The nanobody covered a mostly helical patch on an integrase from Pseudomonadota. Aromatic and aliphatic side chains made up much of this surface, together with arginine, histidine and a short stretch of loop. Every structure and every change in binding described here was predicted by computer, and none was measured in an experiment.

Target sequence: MVLNEVFGLLKSIGAVRSESEFSKDWLGRSECYLRSLRFVGTEPSISTIAVCASKLQHYGKRMCATHEHEYLGKRFLSLAEQCHAYINSTAEQTWMASL

Starting nanobody sequence: AVQLQASGGGFVQPGGSLRLSCAASGFISSDDTMGWFRQAPGKEREFVSAIRLSNGDTYYADSVKGRFTISRDNSKNTVYLQMNSLRAEDTATYYCAAGLPFGYDRNLFFLYWGQGTQVTVSS

Predicted complex (target, then binder):
């Protein structure tokens, strides 16, 4: 799941300290959001993925504007692209199934 | 580009007070963080205090809590650090920084840095 890769990066660089912090600060959801998804066996909402992608893109672009942060910025942008790909694939499945 | 100008350093006696100012020119994102780091000779740069520009949330290193107060003036794009009850161990070059609104106590997340201002606390 793309959100697990985002969490992994953010934790490794110290941007978040726990999954609960990631859910609150990066996803705009409850502290237990990701744990609840695993317990029920469901996927995150598209709106949650979109919020995450938007933050990754915003901060990634700003980091890429400085030489010192360019490598990390590109990693943020790559994860944002993965989030957007998930959103598009999920949306295509939805409207194609309604044909 | 963002330019940060720090001022207000000087010599004070232990127990004294100083107020540092950091004026930003150029565009600062609405959700940016501004803050202060310090570095004494032979030591690593350390976090002092930070403020989130969008909502005014403040953060402090344990070593300065209760003695230092960070504030902002939205109309002047300026951040202040009021330093009270100064001690010899507060002697350092103080750097103003601006950056991303996460990891507020880490150098990695601050994109723009001012030139330092010296604070010396000595009897």
């Amino acid at each position: 799941m793309v959100l697990n890769e985002v969490f992994g990066l953010l934790k490794s660089i110290g941007a978040v300290r726990s999954e609960s912090e990631f859910s609150k600060d990066w996803l705009g959801r409850s502290e237990c959001y990701l744990r609840s998804l695993r317990f029920v066996g469901t996927e995150p909402s598209i709106s949650t993925i979109a919020v995450c992608a938007s933050k990754l893109q915003h901060y990634g672009k700003r980091m890429c504007a400085t030489h010192e942060h360019e490598y990390l910025g590109k990693r943020f942008l790559s994860l944002a692209e993965q989030c957007h790909a998930y959103i598009n694939s999920t949306a295509e499945q939805t409207w194609m199934a309604s044909l | 580009a963002v330019q940060l100008q720090a001022s207000g350093g000087g010599f004070v006696q232990p127990g004294g007070s100083l107020r540092l100012s950091c004026a930003a020119s150029g565009f600062i994102s609405s959700d940016d963080t501004m803050g202060w780091f310090r570095q004494a000779p032979g030591k690593e740069r350390e976090f002092v205090s930070a403020i989130r520009l969008s909502n005014g949330d403040t953060y402090y290193a344990d070593s300065v809590k209760g003695r230092f107060t960070i504030s902002r003036d939205n109309s002047k794009n300026t951040v202040y650090l009021q330093m009270n009850s100064l001690r010899a161990e507060d002697t350092a070059t103080y750097y103003c920084a601006a950056g991303l609104p996460f990891g507020y106590d880490r150098n990695l997340f601050f994109l723009y840095w001012g030139q330092g201002t010296q604070v010396t606390v000595s009897s």

Residues are numbered sequentially along each chain, not by an antibody scheme. At the start, the nanobody's CDR3 loop supplied most of the contacts, through Leu100, Pro101, Phe102, Asp105, Leu108, Phe109 and Leu111, while CDR1 added Asp31 and Asp32. All substitutions were in the nanobody, and each mutant was built from and compared with the incumbent, the best design up to that point.

## Mutant 1: Asp31 to Phe

Asp31 in CDR1 formed a hydrogen bond with the target's Tyr59. With phenylalanine in its place, computed binding went down. The mutant could not be placed reliably on the target, but a phenyl ring lacks the oxygens that made that bond, which may explain the loss.

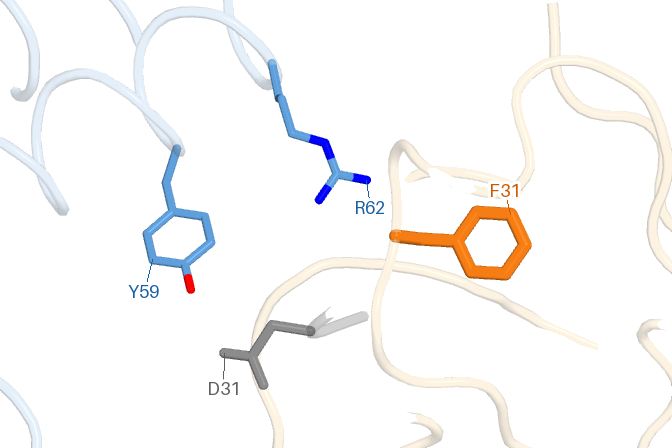
Asp31 to Phe, overlaid on the incumbent's pose, with the old side chain gray, the new one orange and target Tyr59 and Arg62 blue. Throughout, dashed lines are the polar contacts of just the one model drawn; the text goes by what most predictions agree on, which may be fewer bonds.

## Mutant 2: Asp32 to Tyr

The neighboring Asp32 made a salt bridge with target Arg62. Tyrosine here lowered computed binding and left the geometry of the complex uncertain. The likely cost was the negative charge that had paired with the arginine.

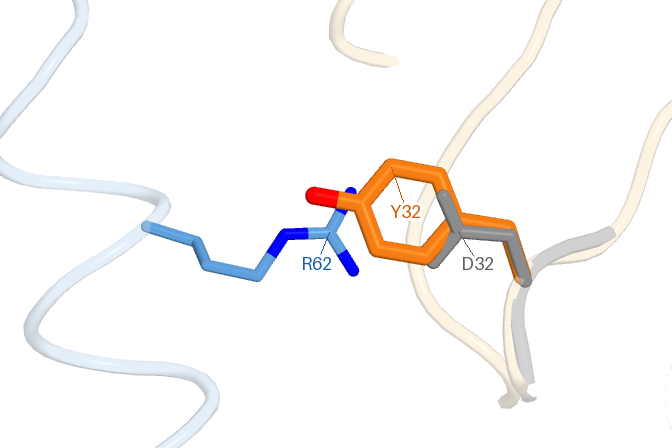
Asp32 to Tyr, overlaid on the incumbent's pose beside target Arg62.

## Mutant 3: Phe102 to Glu and Tyr112 to Ser

In CDR3, Phe102 nestled among target Ala15, Trp26, Tyr59 and Phe76, whereas Tyr112 only grazed target Arg62. Computed binding fell for the pair, and no trustworthy pose emerged. Burying a carboxylate among nonpolar groups is usually costly, although the effects of the two substitutions could not be separated.

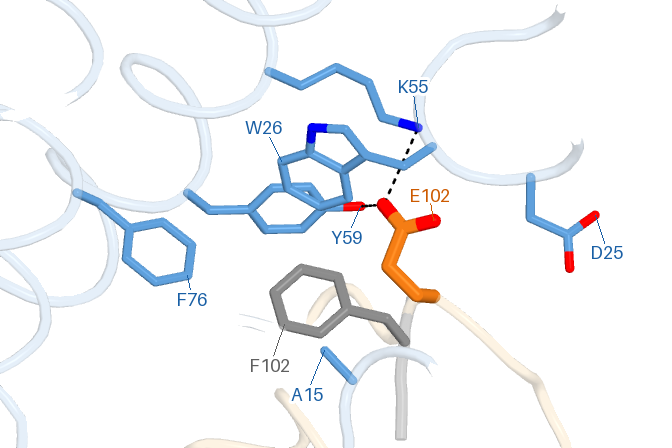
Phe102 to Glu, with target residues including Ala15, Trp26, Tyr59 and Phe76.

## Mutant 4: Pro101 to Trp

Pro101 in CDR3 rested against target Tyr59. Exchanging it for tryptophan sent computed binding down, with no dependable picture of the new contacts. Proline is compact and restricts the backbone, so the substitution may have loosened the loop or crowded the tyrosine.

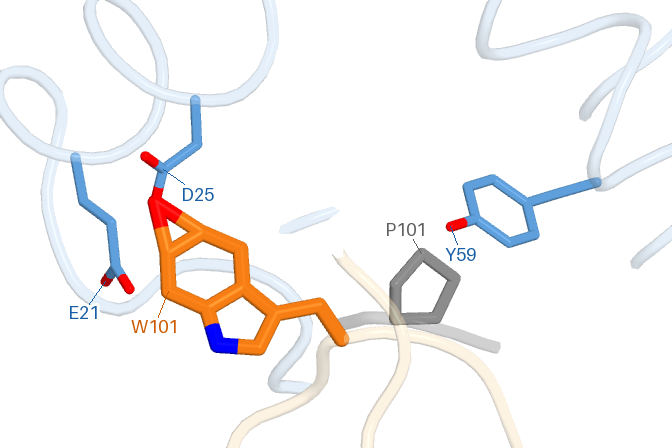
Pro101 to Trp, with target Glu21, Asp25 and Tyr59.

## Mutant 5: Asp32 to Ser

This time Asp32, the partner of target Arg62, became a small polar residue. Computed binding again went down, and the pose was unresolved. Since a large and a small neutral side chain both fell short, charge probably mattered more here than size.

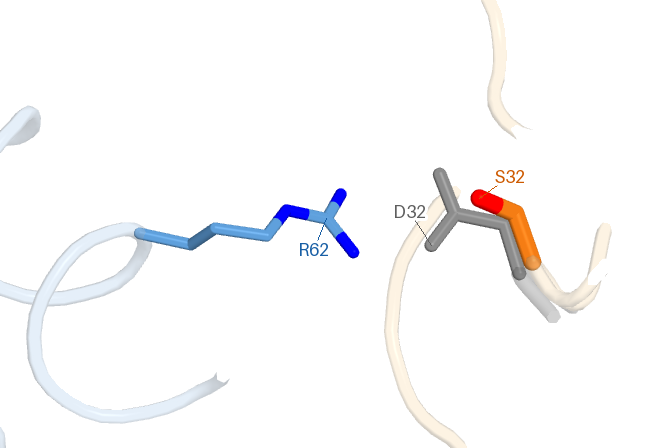
Asp32 to Ser, overlaid on the incumbent's pose next to target Arg62.

## Mutant 6: Leu111 to Lys

Leu111 in CDR3 lay against target Arg62 and His69. The lysine mutant had lower computed binding and no well-defined position on the target. Plausibly it gave up a nonpolar contact while bringing a positive charge close to the arginine.

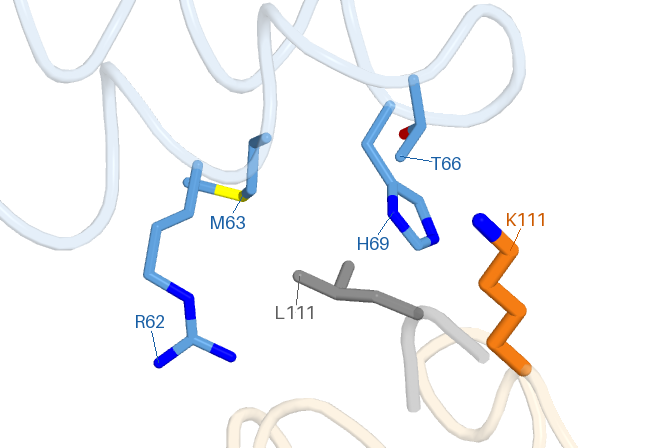
Leu111 to Lys, with target Arg62, Met63, Thr66 and His69.

## Mutant 7: Leu111 to Ile

The same leucine, touching target Arg62 and His69, was replaced by its isomer. Computed binding dropped. The model was too uncertain to show why, but isoleucine branches nearer the backbone, which suggested that shape counted as well as hydrophobicity.

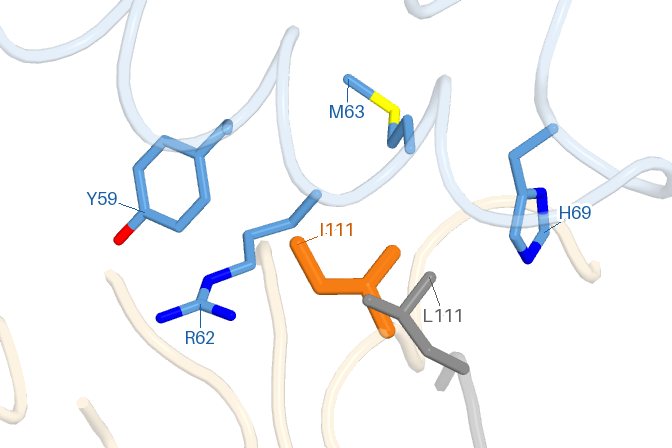
Leu111 to Ile, with target Tyr59, Arg62, Met63 and His69.

## Mutant 8: Leu100 to Phe

Leu100 in CDR3 sat against target Tyr59 and Met63. Phenylalanine brought computed binding down, so the starting design remained the incumbent. Without a reliable pose, one could only infer that a broad, rigid ring fitted this space less well than leucine.

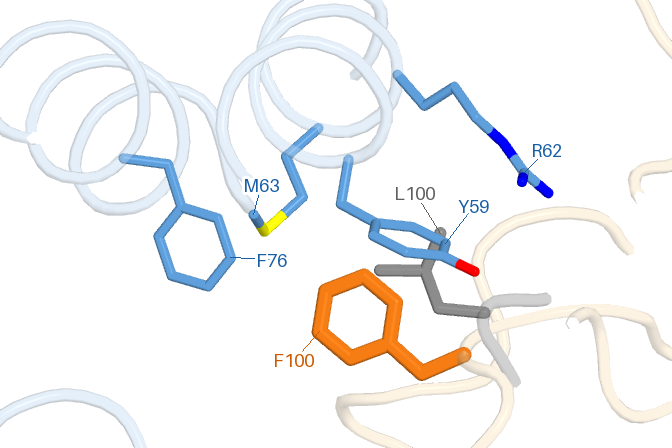
Leu100 to Phe, with target Tyr59, Arg62, Met63 and Phe76.

## Mutant 9: Phe110 to Tyr

Phe110 in CDR3 made only glancing contact with target His69, and the substitution added a hydroxyl to its ring. Computed binding rose sharply, and this mutant became the incumbent. Tyr110 touched His69 just as lightly, so its direct contacts did not explain the gain. The hydroxyl may have helped hold the loop in a favorable shape.

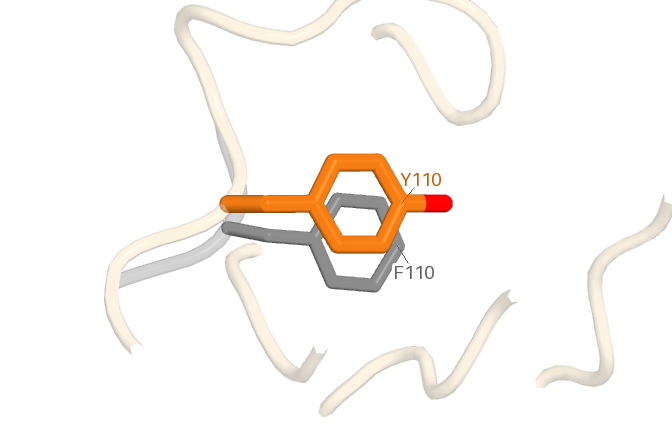
Phe110 to Tyr, with no target residue close enough to be drawn.

## Mutant 10: Tyr110 to Trp

The new Tyr110, at the fringe of target His69, was enlarged to tryptophan. Computed binding went far down, and tyrosine stayed. Trp110 still brushed His69, but the nanobody's Arg106 lost a hydrogen bond to the backbone of target Ile13. That distant change fitted the idea that position 110 influenced loop shape, with tyrosine suiting it better than either other ring.

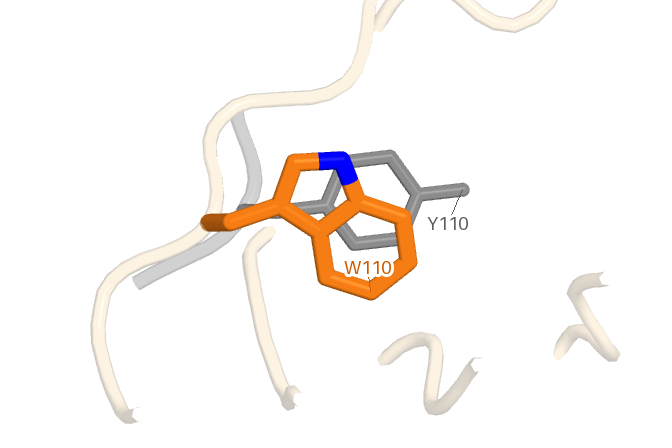
Tyr110 to Trp, with no target residue near enough to appear.

## Mutant 11: Leu100 to Asp

In the incumbent, Leu100 contacted target Tyr59, Arg62 and Met63. Aspartate caused a large fall in computed binding, and the complex could not be modelled with confidence. Any attraction to the arginine was apparently outweighed by the loss of nonpolar contact and the cost of stripping water from a charge.

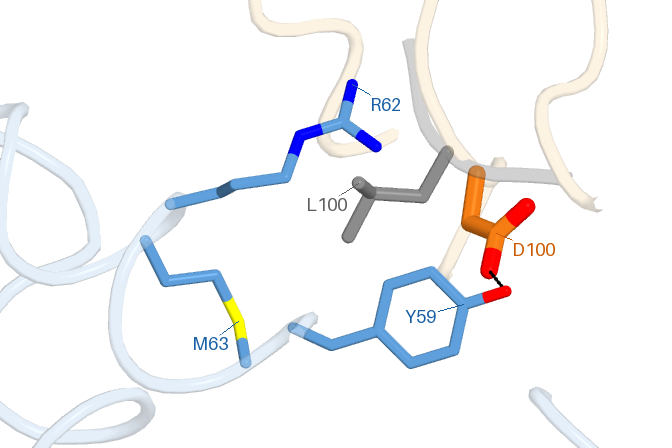
Leu100 to Asp, with target Tyr59, Arg62 and Met63.

## Mutant 12: Phe109 to Tyr

Phe109 in CDR3 lay across target Ile13, Gly14 and Ala15. Adding a hydroxyl to this ring drove computed binding steeply down and left the pose in doubt. A ring so close to the target's backbone may have had neither room nor a partner for a polar group. The same chemical change thus had opposite effects at adjacent positions.

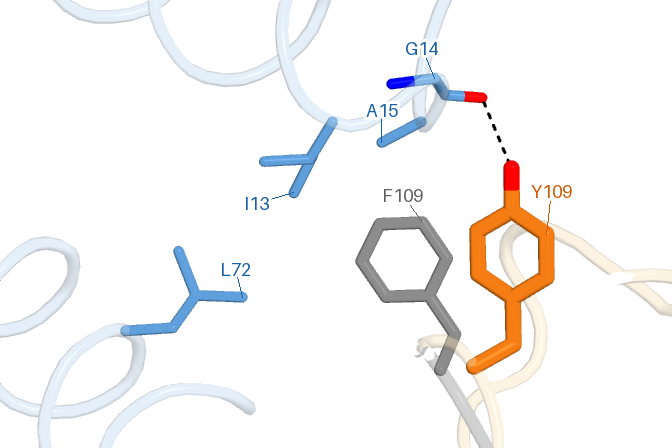
Phe109 to Tyr, with target Ile13, Gly14, Ala15 and Leu72.

## Mutant 13: Ser29 to Tyr

Ser29 in CDR1 scarcely reached target Arg62. With tyrosine, computed binding went up, and the substitution was carried forward alongside Tyr110. The ring lay against target His58 and Arg62, whose flat side-chain groups make good partners for an aromatic residue. This added contact seemed to outweigh two losses elsewhere: the hydrogen bond from nanobody Asp31 to target Tyr59, and the contact of nanobody Phe102 with target Phe76.

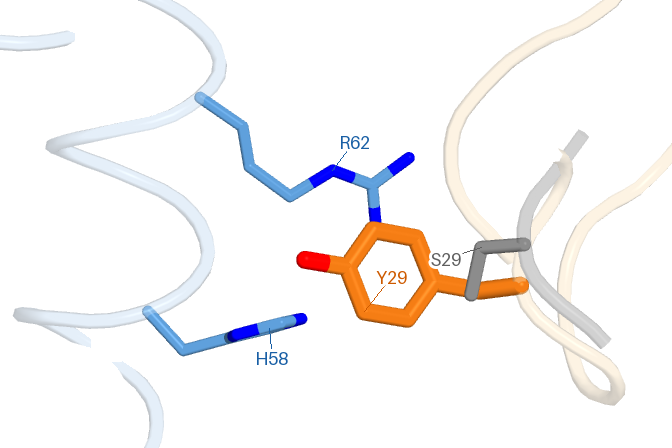
Ser29 to Tyr, with target His58 and Arg62.

## Mutant 14: Thr33 to Val and Asn107 to Glu

Neither Thr33 in CDR1 nor Asn107 in CDR3 had a persistent contact with the target. Together the substitutions raised computed binding, and both passed into the incumbent. The new residues made no lasting contact either, which left the gain unexplained. An effect on loop shape or overall charge was possible, but neither substitution could be credited alone.

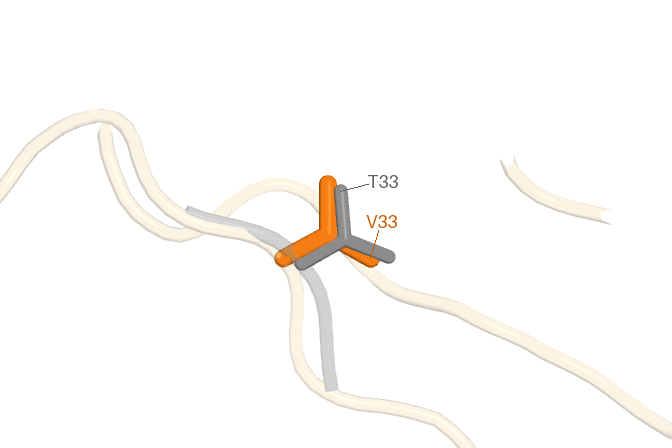
Thr33 to Val, with no target residue within drawing range.

## Mutant 15: Leu111 to Ile

Leu111 still leaned on target Arg62 and His69 when isoleucine was tried in this newer background. Once more, computed binding went down. Ile111 only skimmed target Arg62, Thr66 and His69, supporting the inference that its branching kept it from sitting as snugly as leucine.

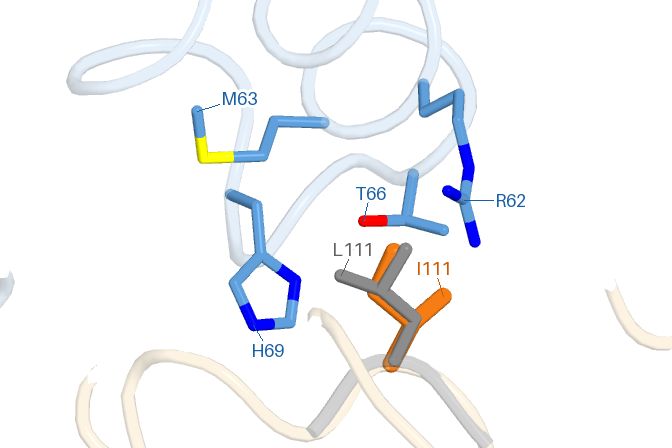
Leu111 to Ile, with target Arg62, Met63, Thr66 and His69.

## Mutant 16: Leu111 to Tyr

An aromatic ring next took the place of Leu111 beside target Arg62 and His69. The result was a decline in computed binding. Tyr111 made only faint contact with those residues, and nanobody Tyr29 lost its contact with target His58. The bulkier side chain may have disturbed how both loops met the target around Arg62.

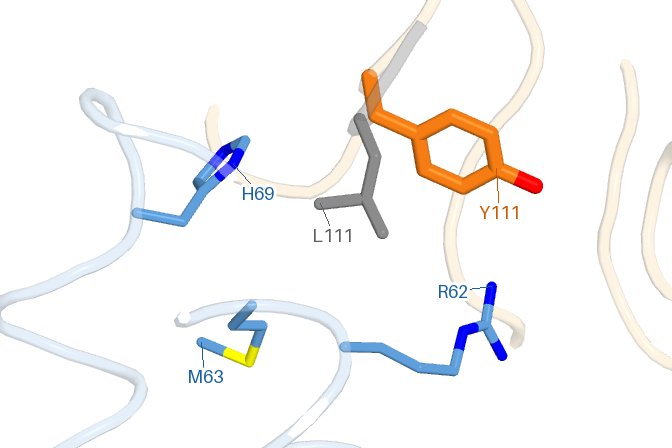
Leu111 to Tyr, with target Arg62, Met63 and His69.

## Mutant 17: Leu100 to Thr

Leu100, which spanned target Tyr59 and Met63, was shortened to threonine. Computed binding fell a long way. Thr100 kept the contact with Tyr59 but not with Met63, which nanobody Phe102 now touched. Taken with the phenylalanine and aspartate mutants, this suggested a site matched to leucine's reach, shape and nonpolar character.

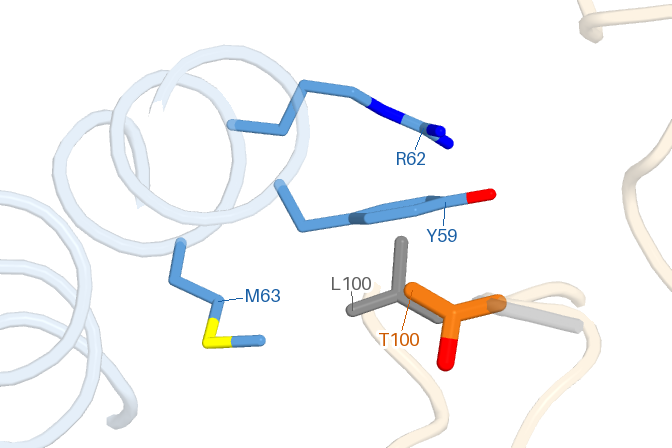
Leu100 to Thr, with target Tyr59, Arg62 and Met63.

## Mutant 18: Tyr29 to Val and Leu111 to Pro

Both old residues touched target Arg62, with Tyr29 also meeting target His58 and Leu111 target His69. Replacing them took computed binding far down, and no credible pose was obtained. Valine lacks the ring's reach and proline can distort a backbone, so either or both could have been responsible.

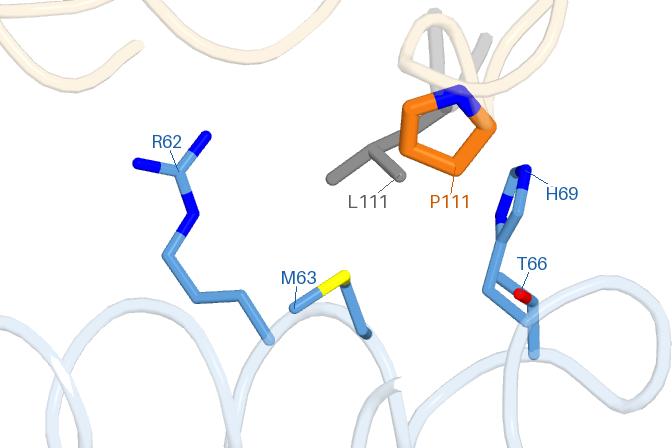
Leu111 to Pro, with target Arg62, Met63, Thr66 and His69.

## Mutant 19: Tyr29 to Asp and Arg106 to Asn

Tyr29 rested on target His58 and Arg62, while Arg106 in CDR3 by now only brushed target Ile13 and Gly14. Computed binding dropped heavily, and the incumbent stood. Asp29 stayed against Arg62 and formed a salt bridge with it, but no longer met His58, and Asn106 hydrogen-bonded to the backbone of Ile13. These polar bonds apparently did not repay the loss of the ring, the arginine or both.

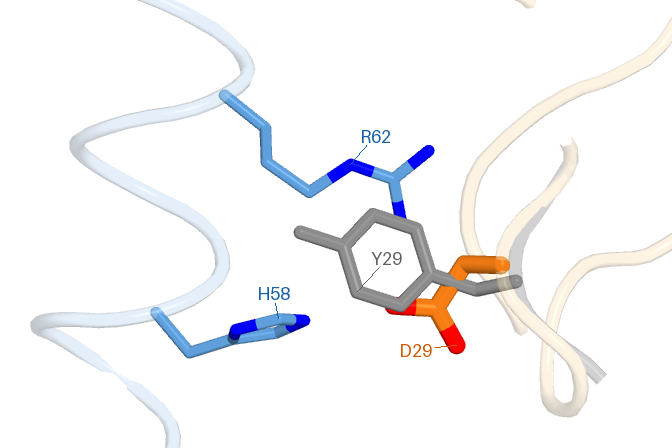
Tyr29 to Asp, with target His58 and Arg62.

## The final design

The best design overall was mutant 14, which carried Ser29 to Tyr, Thr33 to Val, Asn107 to Glu and Phe110 to Tyr. Its computed binding was far above that of the start, and its interface was predicted with confidence.

Final nanobody sequence: AVQLQASGGGFVQPGGSLRLSCAASGFIYSDDVMGWFRQAPGKEREFVSAIRLSNGDTYYADSVKGRFTISRDNSKNTVYLQMNSLRAEDTATYYCAAGLPFGYDRELFYLYWGQGTQVTVSS

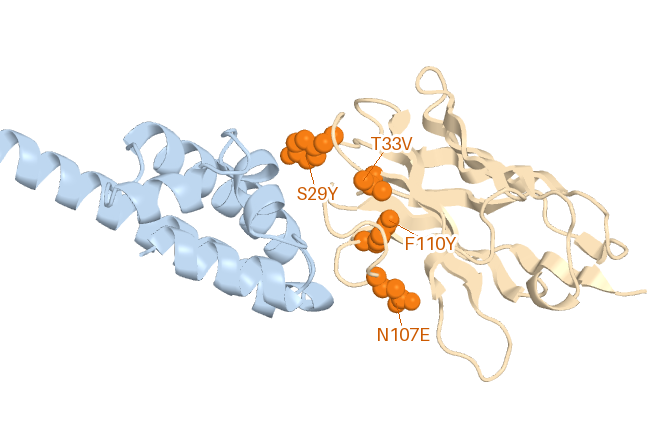
The whole final complex, with the target pale blue, the nanobody pale orange and the side chains that differ from the start as orange spheres.

## What the predictions favored

The predictions favored a largely nonpolar CDR3 face. Nanobody Leu100 and Pro101 covered target Tyr59, with the leucine extending to Met63. Nanobody Phe102 sat among target Ala15, Trp26, Tyr59 and, once again in the final model, Phe76, while Phe109 covered target Ile13 to Ala15. Nanobody Leu108, which was never varied, touched target Leu72 and made a backbone hydrogen bond to His69.

Around target Arg62, the preferred nanobody residues were a negatively charged aspartate at 32, a leucine at 111 and a tyrosine at 29 whose ring also reached target His58. With little or no direct contact, tyrosine was strongly favored at 110, and Val33 and Glu107 were favored as a pair.

The predictions argued against removing the charge at 32, replacing Pro101 with a bulky ring, enlarging Tyr110 to tryptophan, or putting charged or polar groups into the nonpolar contacts, even a single hydroxyl on Phe109. Hydrophobicity alone was not enough either: at both 100 and 111, leucine gave better computed binding than every alternative tried.